Changing a minibinder against the Sporosarcina regulator of nitrate reduction

Target sequence: MKGQQSFNFQSAIEQLRETFQLDFVGLALVDISKKRHELKWRYVSGNLSTRYRRIVLQSGRGVAGLVFKMGKPIMIENVEAQLDPQDLYNHPIVLFEKLKSFGAMPLFQGDHVQGVLLIGYRKSNKMTEETFEQFKQAIGKQFGPFYLKERMKDDVIEQ

Starting binder sequence: MTAEERRERLFRLLVEDLGYDPEIVREFLERFFGDEDDPVTEEEVEDAYEFRKEMQEVYRARRGR

Structure prediction before any mutation:
């Protein structure tokens, strides 16, 4: 065991959930031992079940998979209005956690997305563009070892 | 009621009552509820059905004007 402090992801998402009165917070991370661009939900708070452990989040599949692939946040203000009921298979976390509004944001290490932070409510229209922007601002530039935006080399390249 | 019987009931509720694609539902149930060491519970059947039923009711209300 190392003597260095590491970021406590579980405590961080629990504090986020309490501070913003979220119904659910999930943190999906790339499994370093895997060769594919797949993520697993590694830390959750407010979950209704343990079924999240069986989810393999694939790049480009569902909202969270799109956030991972595109590196851009996505917010769904109303699941019933914005997601096709037949397409919920691509959103198993939404089904298991009964989410009705949520936001998902990418977590960067350098220029690569290494995780997805999902925050949500079990009521429609409770996650809004303004609320989601407030969450992003409150987290700031960094979530533990990750950044909320791609880190560019612009200041080195073009002087 | 056995875990197998609960899965079959959920299948019928999702497919026959709510009209979801049977092949998609079958794959979903096998992936998430097919482990004999982690059987689907009655609460999970009810929760899954009620959540999807609520989504359909919202959809119908938006159309039913």

All structures and outcomes described here were computed predictions, and none was checked by experiment.

Candidate 1. The change M55P replaced Met55 in the binder's third helix, which had rested against the target's Val79, Glu80, Pro85 and Leu88. Once proline was in the sequence, predicted affinity was far lower, and the starting design remained the baseline. No reliable bound structure emerged. Proline lacks methionine's long, flexible side chain and cannot donate a backbone hydrogen bond, so it probably both emptied this patch and distorted the helix.

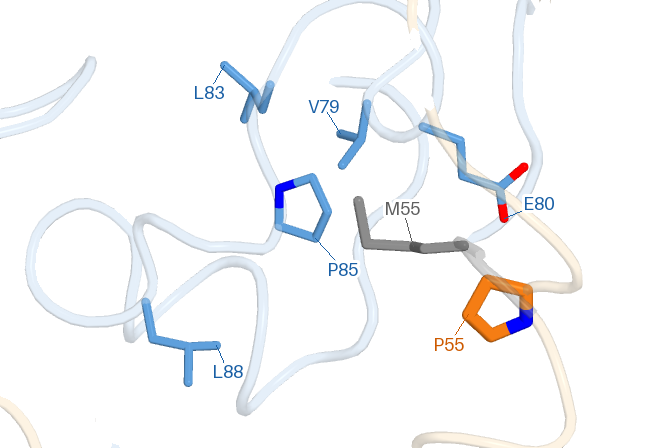
M55P beside the target's Val79, Glu80, Pro85 and Leu88, with the old side chain in gray, the new one in orange and target residues in blue. In every panel, a dashed line is a polar contact in that particular model; some don't hold up in repeat predictions, and the text doesn't count them.

Candidate 2. This candidate combined F33Q, D38Y, R52Y and V58N. The binder's Phe33, in the second helix, had lain against target Arg51, which also formed a salt bridge and a backbone hydrogen bond with the binder's loop residue Asp38. In the third helix, Arg52 had only grazed target Pro85, Leu88 and Leu95, while Val58 met target Glu80. The set was flagged as a possible affinity loss and was not kept. The model could not place this binder with confidence. Removing both an aromatic neighbor and an acidic partner from target Arg51 may have hurt, but no single change could be blamed.

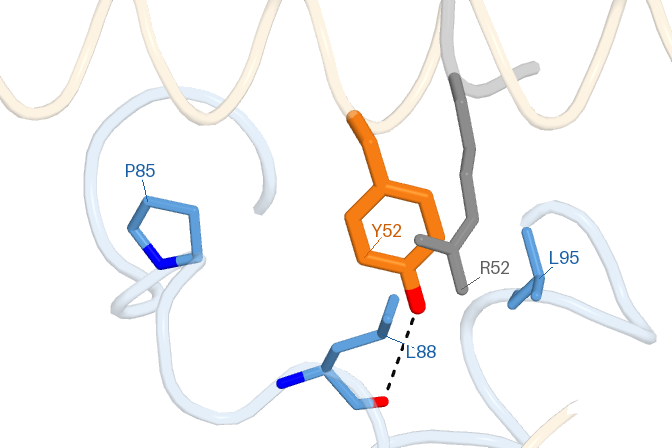
R52Y with the target's Pro85, Leu88 and Leu95.

Candidate 3. Next came G19I, E27F, E44W and M55F. Binder Gly19, in a loop, had brushed target Gln86, and Glu27, in the second helix, had no lasting partner on the target. In the third helix, Glu44 had paired with target Arg51, and Met55 had covered the patch around target Val79 and Leu88. The variant was predicted to engage the target far less strongly than the baseline did, and it was dropped. Its bound position was uncertain. Tryptophan could not replace the salt bridge, and a rigid ring may have fitted poorly where methionine could bend, though these effects were not separated.

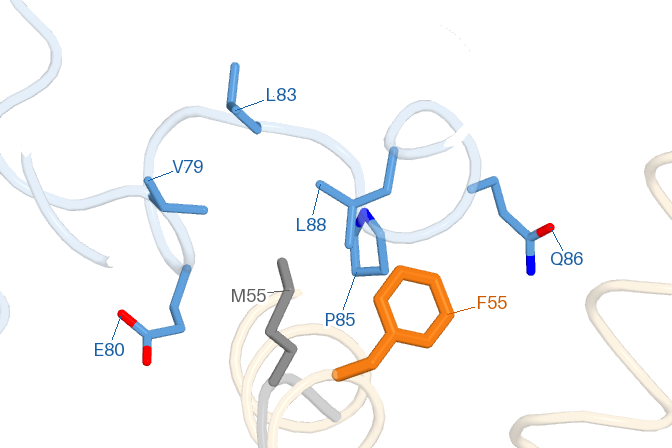
M55F laid onto the earlier design's pose, near the target's Val79, Glu80, Leu83, Pro85, Gln86 and Leu88.

Candidate 4. Here F32I was paired with V58F. Phe32, in the binder's second helix, had nestled among the target's Arg54, Ile55, Pro92 and Phe96, with a backbone hydrogen bond to target Arg51. Binder Val58 had touched target Glu80. The predicted binding outlook was strongly negative, so the baseline stood. No dependable complex was obtained. Isoleucine is hydrophobic but may not have filled the space of a flat ring, while phenylalanine may have been too bulky at position 58. Either or both could have been responsible.

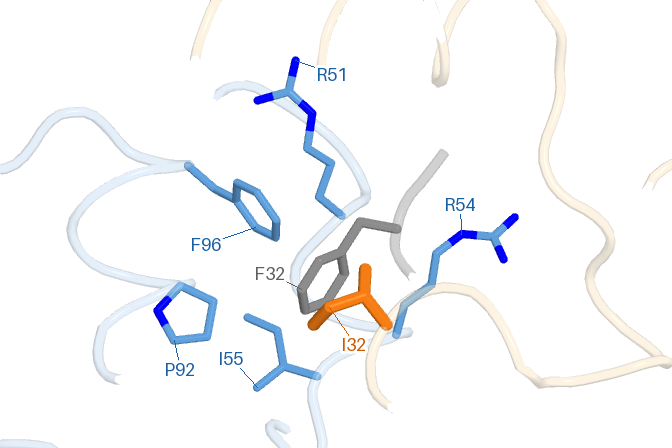
F32I among the target's Arg51, Arg54, Ile55, Pro92 and Phe96.

Candidate 5. The single change R52E reversed the charge of a third-helix residue that had made only glancing contact with the target's Pro85, Leu88 and Leu95. The model estimated that it boosted binding greatly, and this design became the baseline. Glu52 settled against target Leu88 and Leu95 and formed a hydrogen bond with target His91. Binder Tyr20 also gained contact with Leu88. The likely advantage was fit: glutamate's carbon stem could lie on the leucines while its polar tip found a partner.

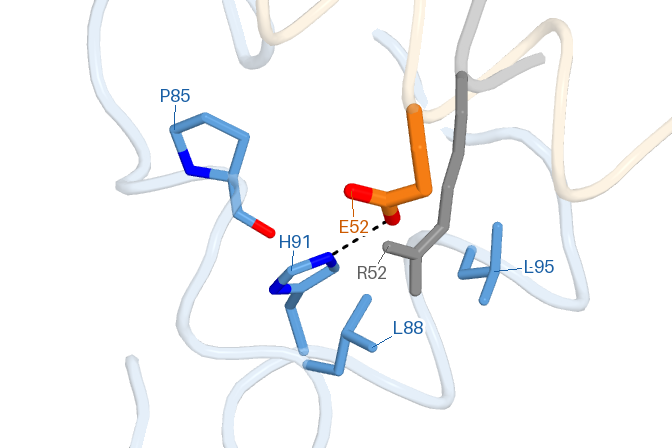
R52E with the target's Pro85, Leu88, His91 and Leu95.

Candidate 6. V40D put an acid in the binder loop before the third helix, where Val40 had scarcely reached target Arg51. Against the baseline, predicted binding was much weaker, and valine was retained. Asp40 did form a salt bridge with Arg51, but binder Asp38 lost its salt bridge and backbone hydrogen bond to that arginine, bonding instead to target Thr50 and Arg54. Binder Phe32 gained a backbone hydrogen bond to Arg54, and binder Ile24 lost contact with target Tyr89. The new acid seemed to compete for a partner already in use, unsettling the surrounding fit.

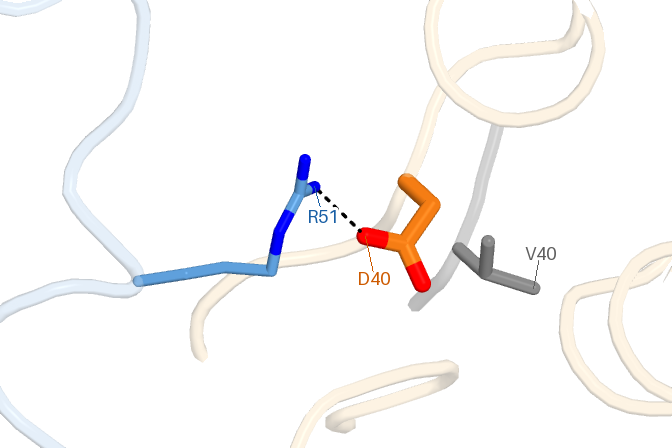
V40D beside the target's Arg51.

Candidate 7. F33Q returned, this time with Q56D. Binder Phe33 had lain on target Arg51, and Gln56, in the binder's third helix, on target Pro85. With both changes in place, expected affinity fell sharply, and neither was kept. The model found no convincing way to dock the variant. Glutamine offers arginine no aromatic face, and aspartate is short, charged and poorly suited to covering a proline ring. Both candidates containing F33Q had lost ground, but neither isolated it.

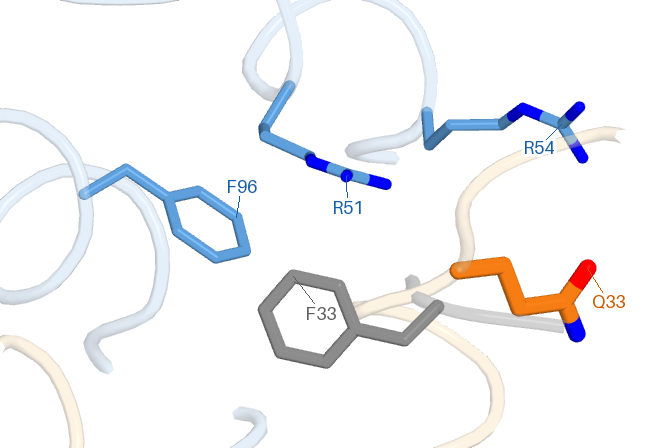
F33Q laid onto the earlier design's pose, near the target's Arg51, Arg54 and Phe96.

Candidate 8. A48E lengthened and charged a residue in the binder's third helix, where Ala48 had been just within reach of target Leu95. The prediction flagged a possible large loss of affinity, and the baseline was unchanged. There was no trustworthy bound structure to inspect. A plausible reason was that the carboxylate faced a hydrophobic surface, where it would give up water without gaining a partner.

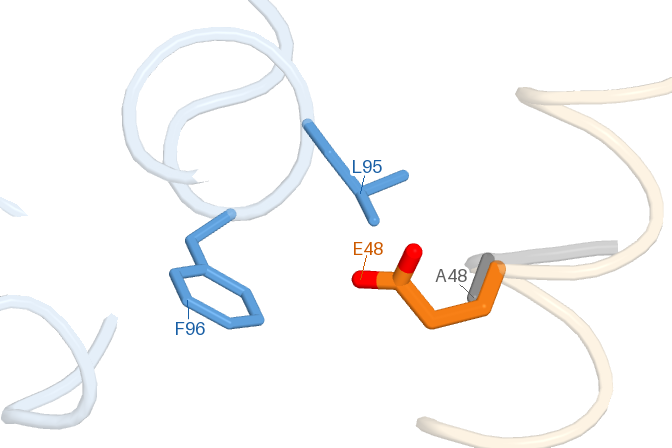
A48E laid onto the earlier design's pose, near the target's Leu95 and Phe96.

Candidate 9. A48G instead removed the methyl group with which the same alanine had skimmed target Leu95. This variant was computed to engage the target far less strongly than the baseline, and it was set aside. Again the complex could not be modelled reliably. So slight a contact hardly explained so large a drop, but glycine tends to destabilize helices and may have loosened this one. Together, the two results suggested that position 48 needed a nonpolar side chain.

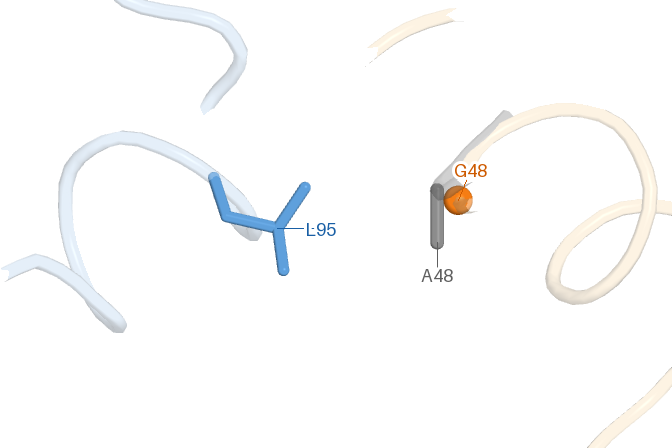
A48G laid onto the earlier design's pose, beside the target's Leu95.

Candidate 10. E52K replaced the binder glutamate that had lain on target Leu88 and Leu95 and hydrogen-bonded to target His91. The computed outlook for binding was negative, so Glu52 stayed. Lys52 still touched both leucines, but the bond to His91 disappeared, and binder Phe51 lost contact with target Lys100. Lysine apparently supplied the carbon stem without a well-matched polar tip.

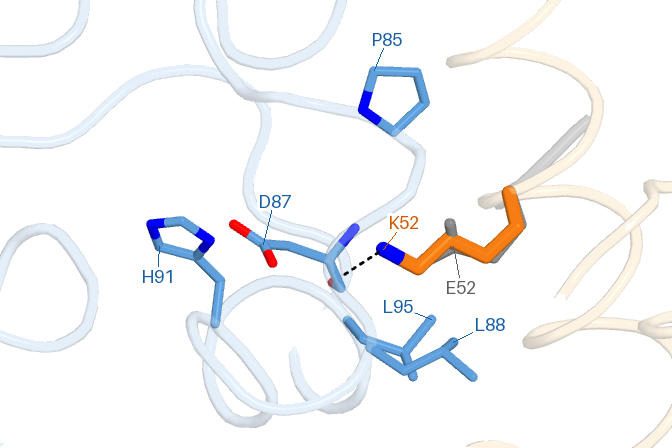
E52K with the target's Pro85, Asp87, Leu88, His91 and Leu95.

Candidate 11. D47N, A48I, F51Y and Q56M all fell in the binder's third helix. Asp47 had formed a salt bridge with target Lys98, and Ala48 had grazed target Leu95. Phe51 had touched target Val94, Leu95, Lys98 and Lys100, and Gln56 had met target Pro85. The model estimated that the set improved binding, and it became the baseline. Asn47 stayed against Lys98 without the salt bridge, Ile48 sat more fully on Leu95, and Met56 covered Pro85. Tyr51 kept contact with Leu95 and Lys98 and hydrogen-bonded to the backbone of target Leu99. Elsewhere, binder Asp38 gained a salt bridge with target Arg54, while binder Glu52 lost its bond to target His91. Better nonpolar coverage and the tyrosine hydroxyl may have outweighed the losses, but the credit belonged to the set.

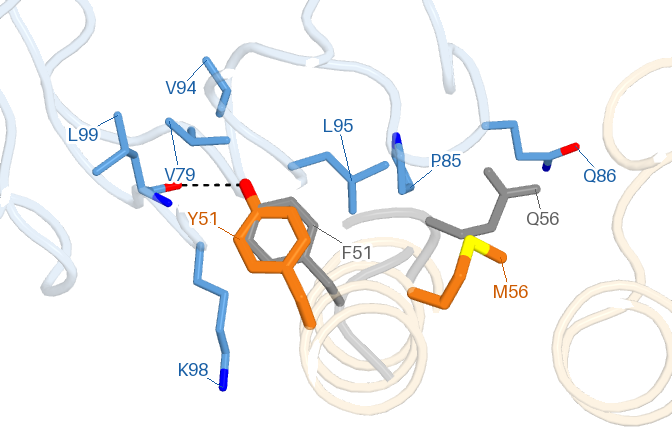
F51Y and Q56M with the target's Val79, Pro85, Val94, Leu95, Lys98 and Leu99.

Candidate 12. Y20L and V58A made two binder side chains smaller. Tyr20, in the loop before the second helix, had touched the target's Pro85, Gln86 and Leu88, and Val58 had touched target Glu80. Compared with the baseline, modelled binding was stronger, and both changes were carried forward. Leu20 met Pro85, Gln86 and target Tyr89, while Ala58 still reached Glu80. Binder Asp21 gained a backbone hydrogen bond to Gln86. Binder Tyr51 picked up target Leu88 and Leu99, although binder Phe28 lost Leu88. Less bulk may have allowed a closer fit, with each change's share unknown.

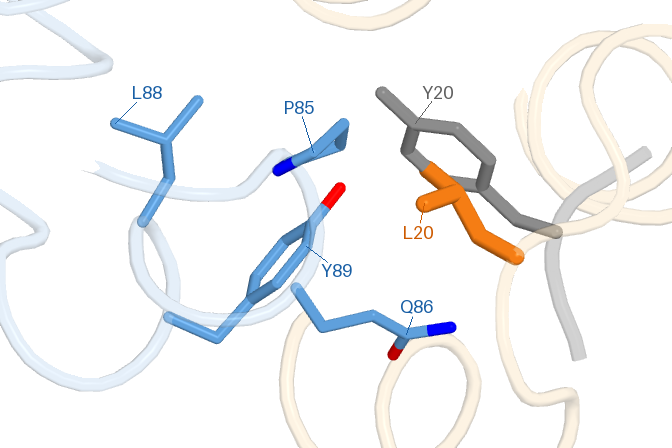
Y20L with the target's Pro85, Gln86, Leu88 and Tyr89.

Candidate 13. I24K introduced a charge in the binder's second helix, where Ile24 had leaned on target Tyr89. With lysine in place, predicted affinity was essentially unchanged, and the baseline kept isoleucine. Lys24 still lay on Tyr89, and binder Val25 joined it. However, binder Leu20 lost that tyrosine, binder Asp21 lost its bond to target Gln86, and binder Glu52 left target Leu88. Lysine's long stem probably stood in for isoleucine, with its charge able to reach water.

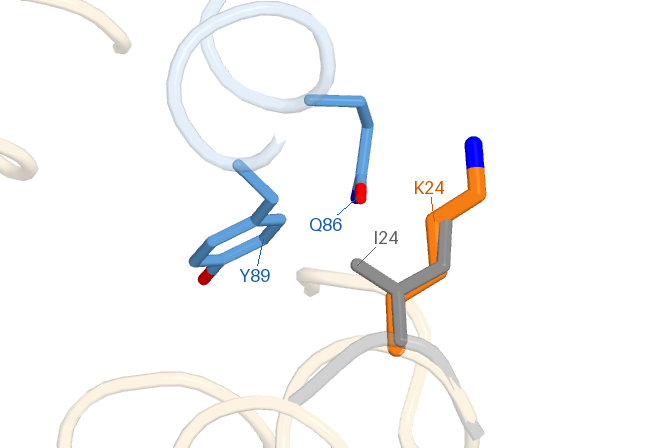
I24K beside the target's Gln86 and Tyr89.

Candidate 14. E54S shortened Glu54 in the binder's third helix, which had formed a salt bridge with target Lys100 while sitting near the like charge of target Glu80. It was flagged as probably making little difference to affinity and was not adopted. Ser54 hydrogen-bonded to Glu80 and gave up the salt bridge. Binder Ile24 gained contact with target Gln86, and binder Glu52 lost target Leu95. Removing an attraction and a repulsion together may have produced an even trade.

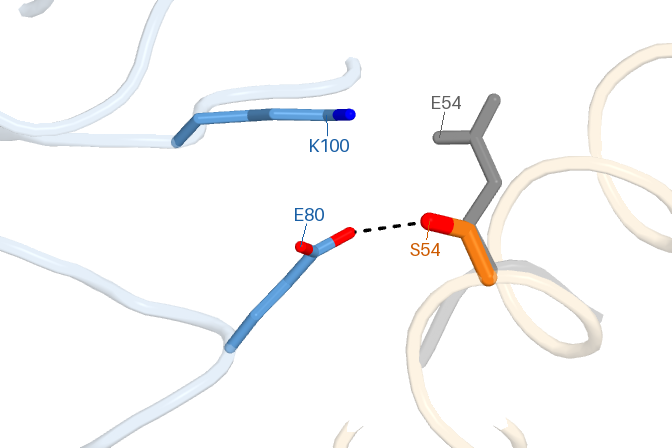
E54S with the target's Glu80 and Lys100.

Candidate 15. This candidate carried F32Y, F33W, A58N and Y59H. Binder Phe32 had occupied its site among target Arg54, Ile55, Pro92 and Phe96, and Phe33 had touched target Arg51 and Phe96. In the third helix, Ala58 had met target Glu80, and Tyr59 had covered target Asp84 and Pro85. The variant was expected to engage the target less strongly than the baseline did, and it was not kept. Each new residue retained its predecessor's partners, and Asn58 added a hydrogen bond to Glu80. Yet binder Glu52 lost target Leu88, and binder Arg62 lost a salt bridge with target Asp84. Those indirect losses may have mattered, but the contacts did not single out a cause.

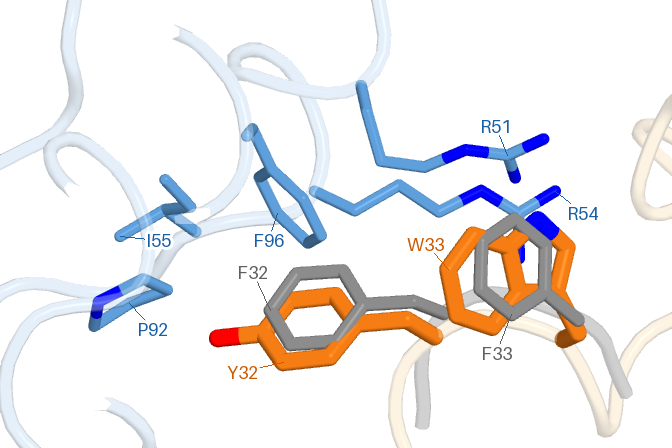
F32Y and F33W with the target's Arg51, Arg54, Ile55, Pro92 and Phe96.

Candidate 16. L20Y and E52R restored two starting residues. Binder Leu20 had touched target Pro85, Gln86 and Tyr89, while Glu52 had lain on target Leu88, Tyr89 and Leu95 and hydrogen-bonded to Tyr89. The predicted binding outlook was about neutral, and the baseline stayed. Tyr20 bonded to the backbone of Pro85 and touched Gln86 and Leu88. Arg52 now lay on both leucines and bonded to the backbone of target Pro85 and Asp87. Binder Phe28 regained Leu88 and binder Glu44 reached target Ser49, while binder Asp21 lost its bond to Gln86 and binder Tyr51 lost Leu88 and target Lys100. In these altered surroundings arginine found partners for its tip, suggesting that fit mattered more than the sign of the charge at position 52.

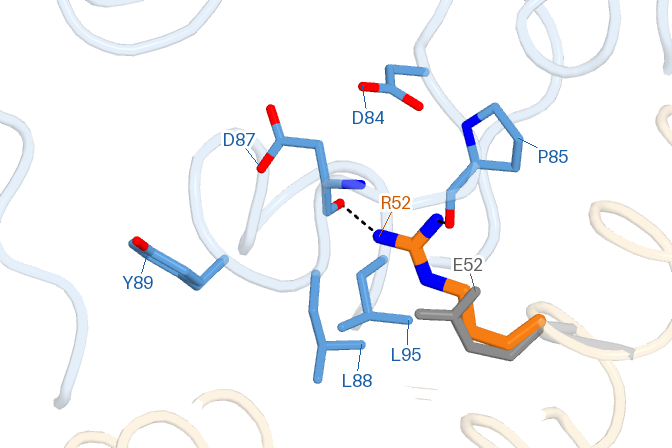
E52R with the target's Asp84, Pro85, Asp87, Leu88, Tyr89 and Leu95.

The best design overall was candidate 12, which carried Y20L, D47N, A48I, F51Y, R52E, Q56M and V58A. It was predicted to bind far better than the starting design, with a confidently modelled interface.

Final binder sequence: MTAEERRERLFRLLVEDLGLDPEIVREFLERFFGDEDDPVTEEEVENIYEYEKEMMEAYRARRGR

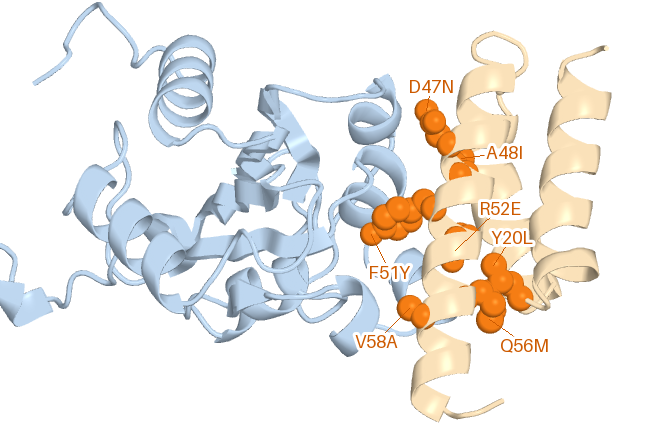
The whole final complex, with the target in pale blue, the binder in pale orange and the side chains that differ from the start as orange spheres.

For this target, the predictions favored nonpolar coverage of the helical surface formed by its Pro85, Leu88, Tyr89, Leu95 and Phe96. On the binder, that meant phenylalanines at 28, 32 and 33, a flexible methionine at 55, and hydrophobic side chains at 20, 48 and 56. Tyrosine at 51 combined coverage with a hydrogen bond to the target's backbone, and a small residue suited 58, though both were supported only by combined changes. The clearest single gain came at 52, where the predictions favored a carbon stem on the leucines and a polar tip with a partner, first supplied by glutamate. Binder Asp35, Asp38 and Glu44 answered the target's Arg51 and Arg54, and binder Arg62 and Arg63 answered its Asp84. Positions 24 and 54 tolerated lysine and serine, respectively.

The predictions argued against proline at binder position 55, glycine or glutamate at 48, lysine at 52, and an extra acid at 40 competing for target Arg51. Less directly, they discouraged replacing the phenylalanines at 32 and 33 or enlarging residue 58. A new salt bridge or hydrogen bond did not guarantee a predicted gain when the contacts around it gave way.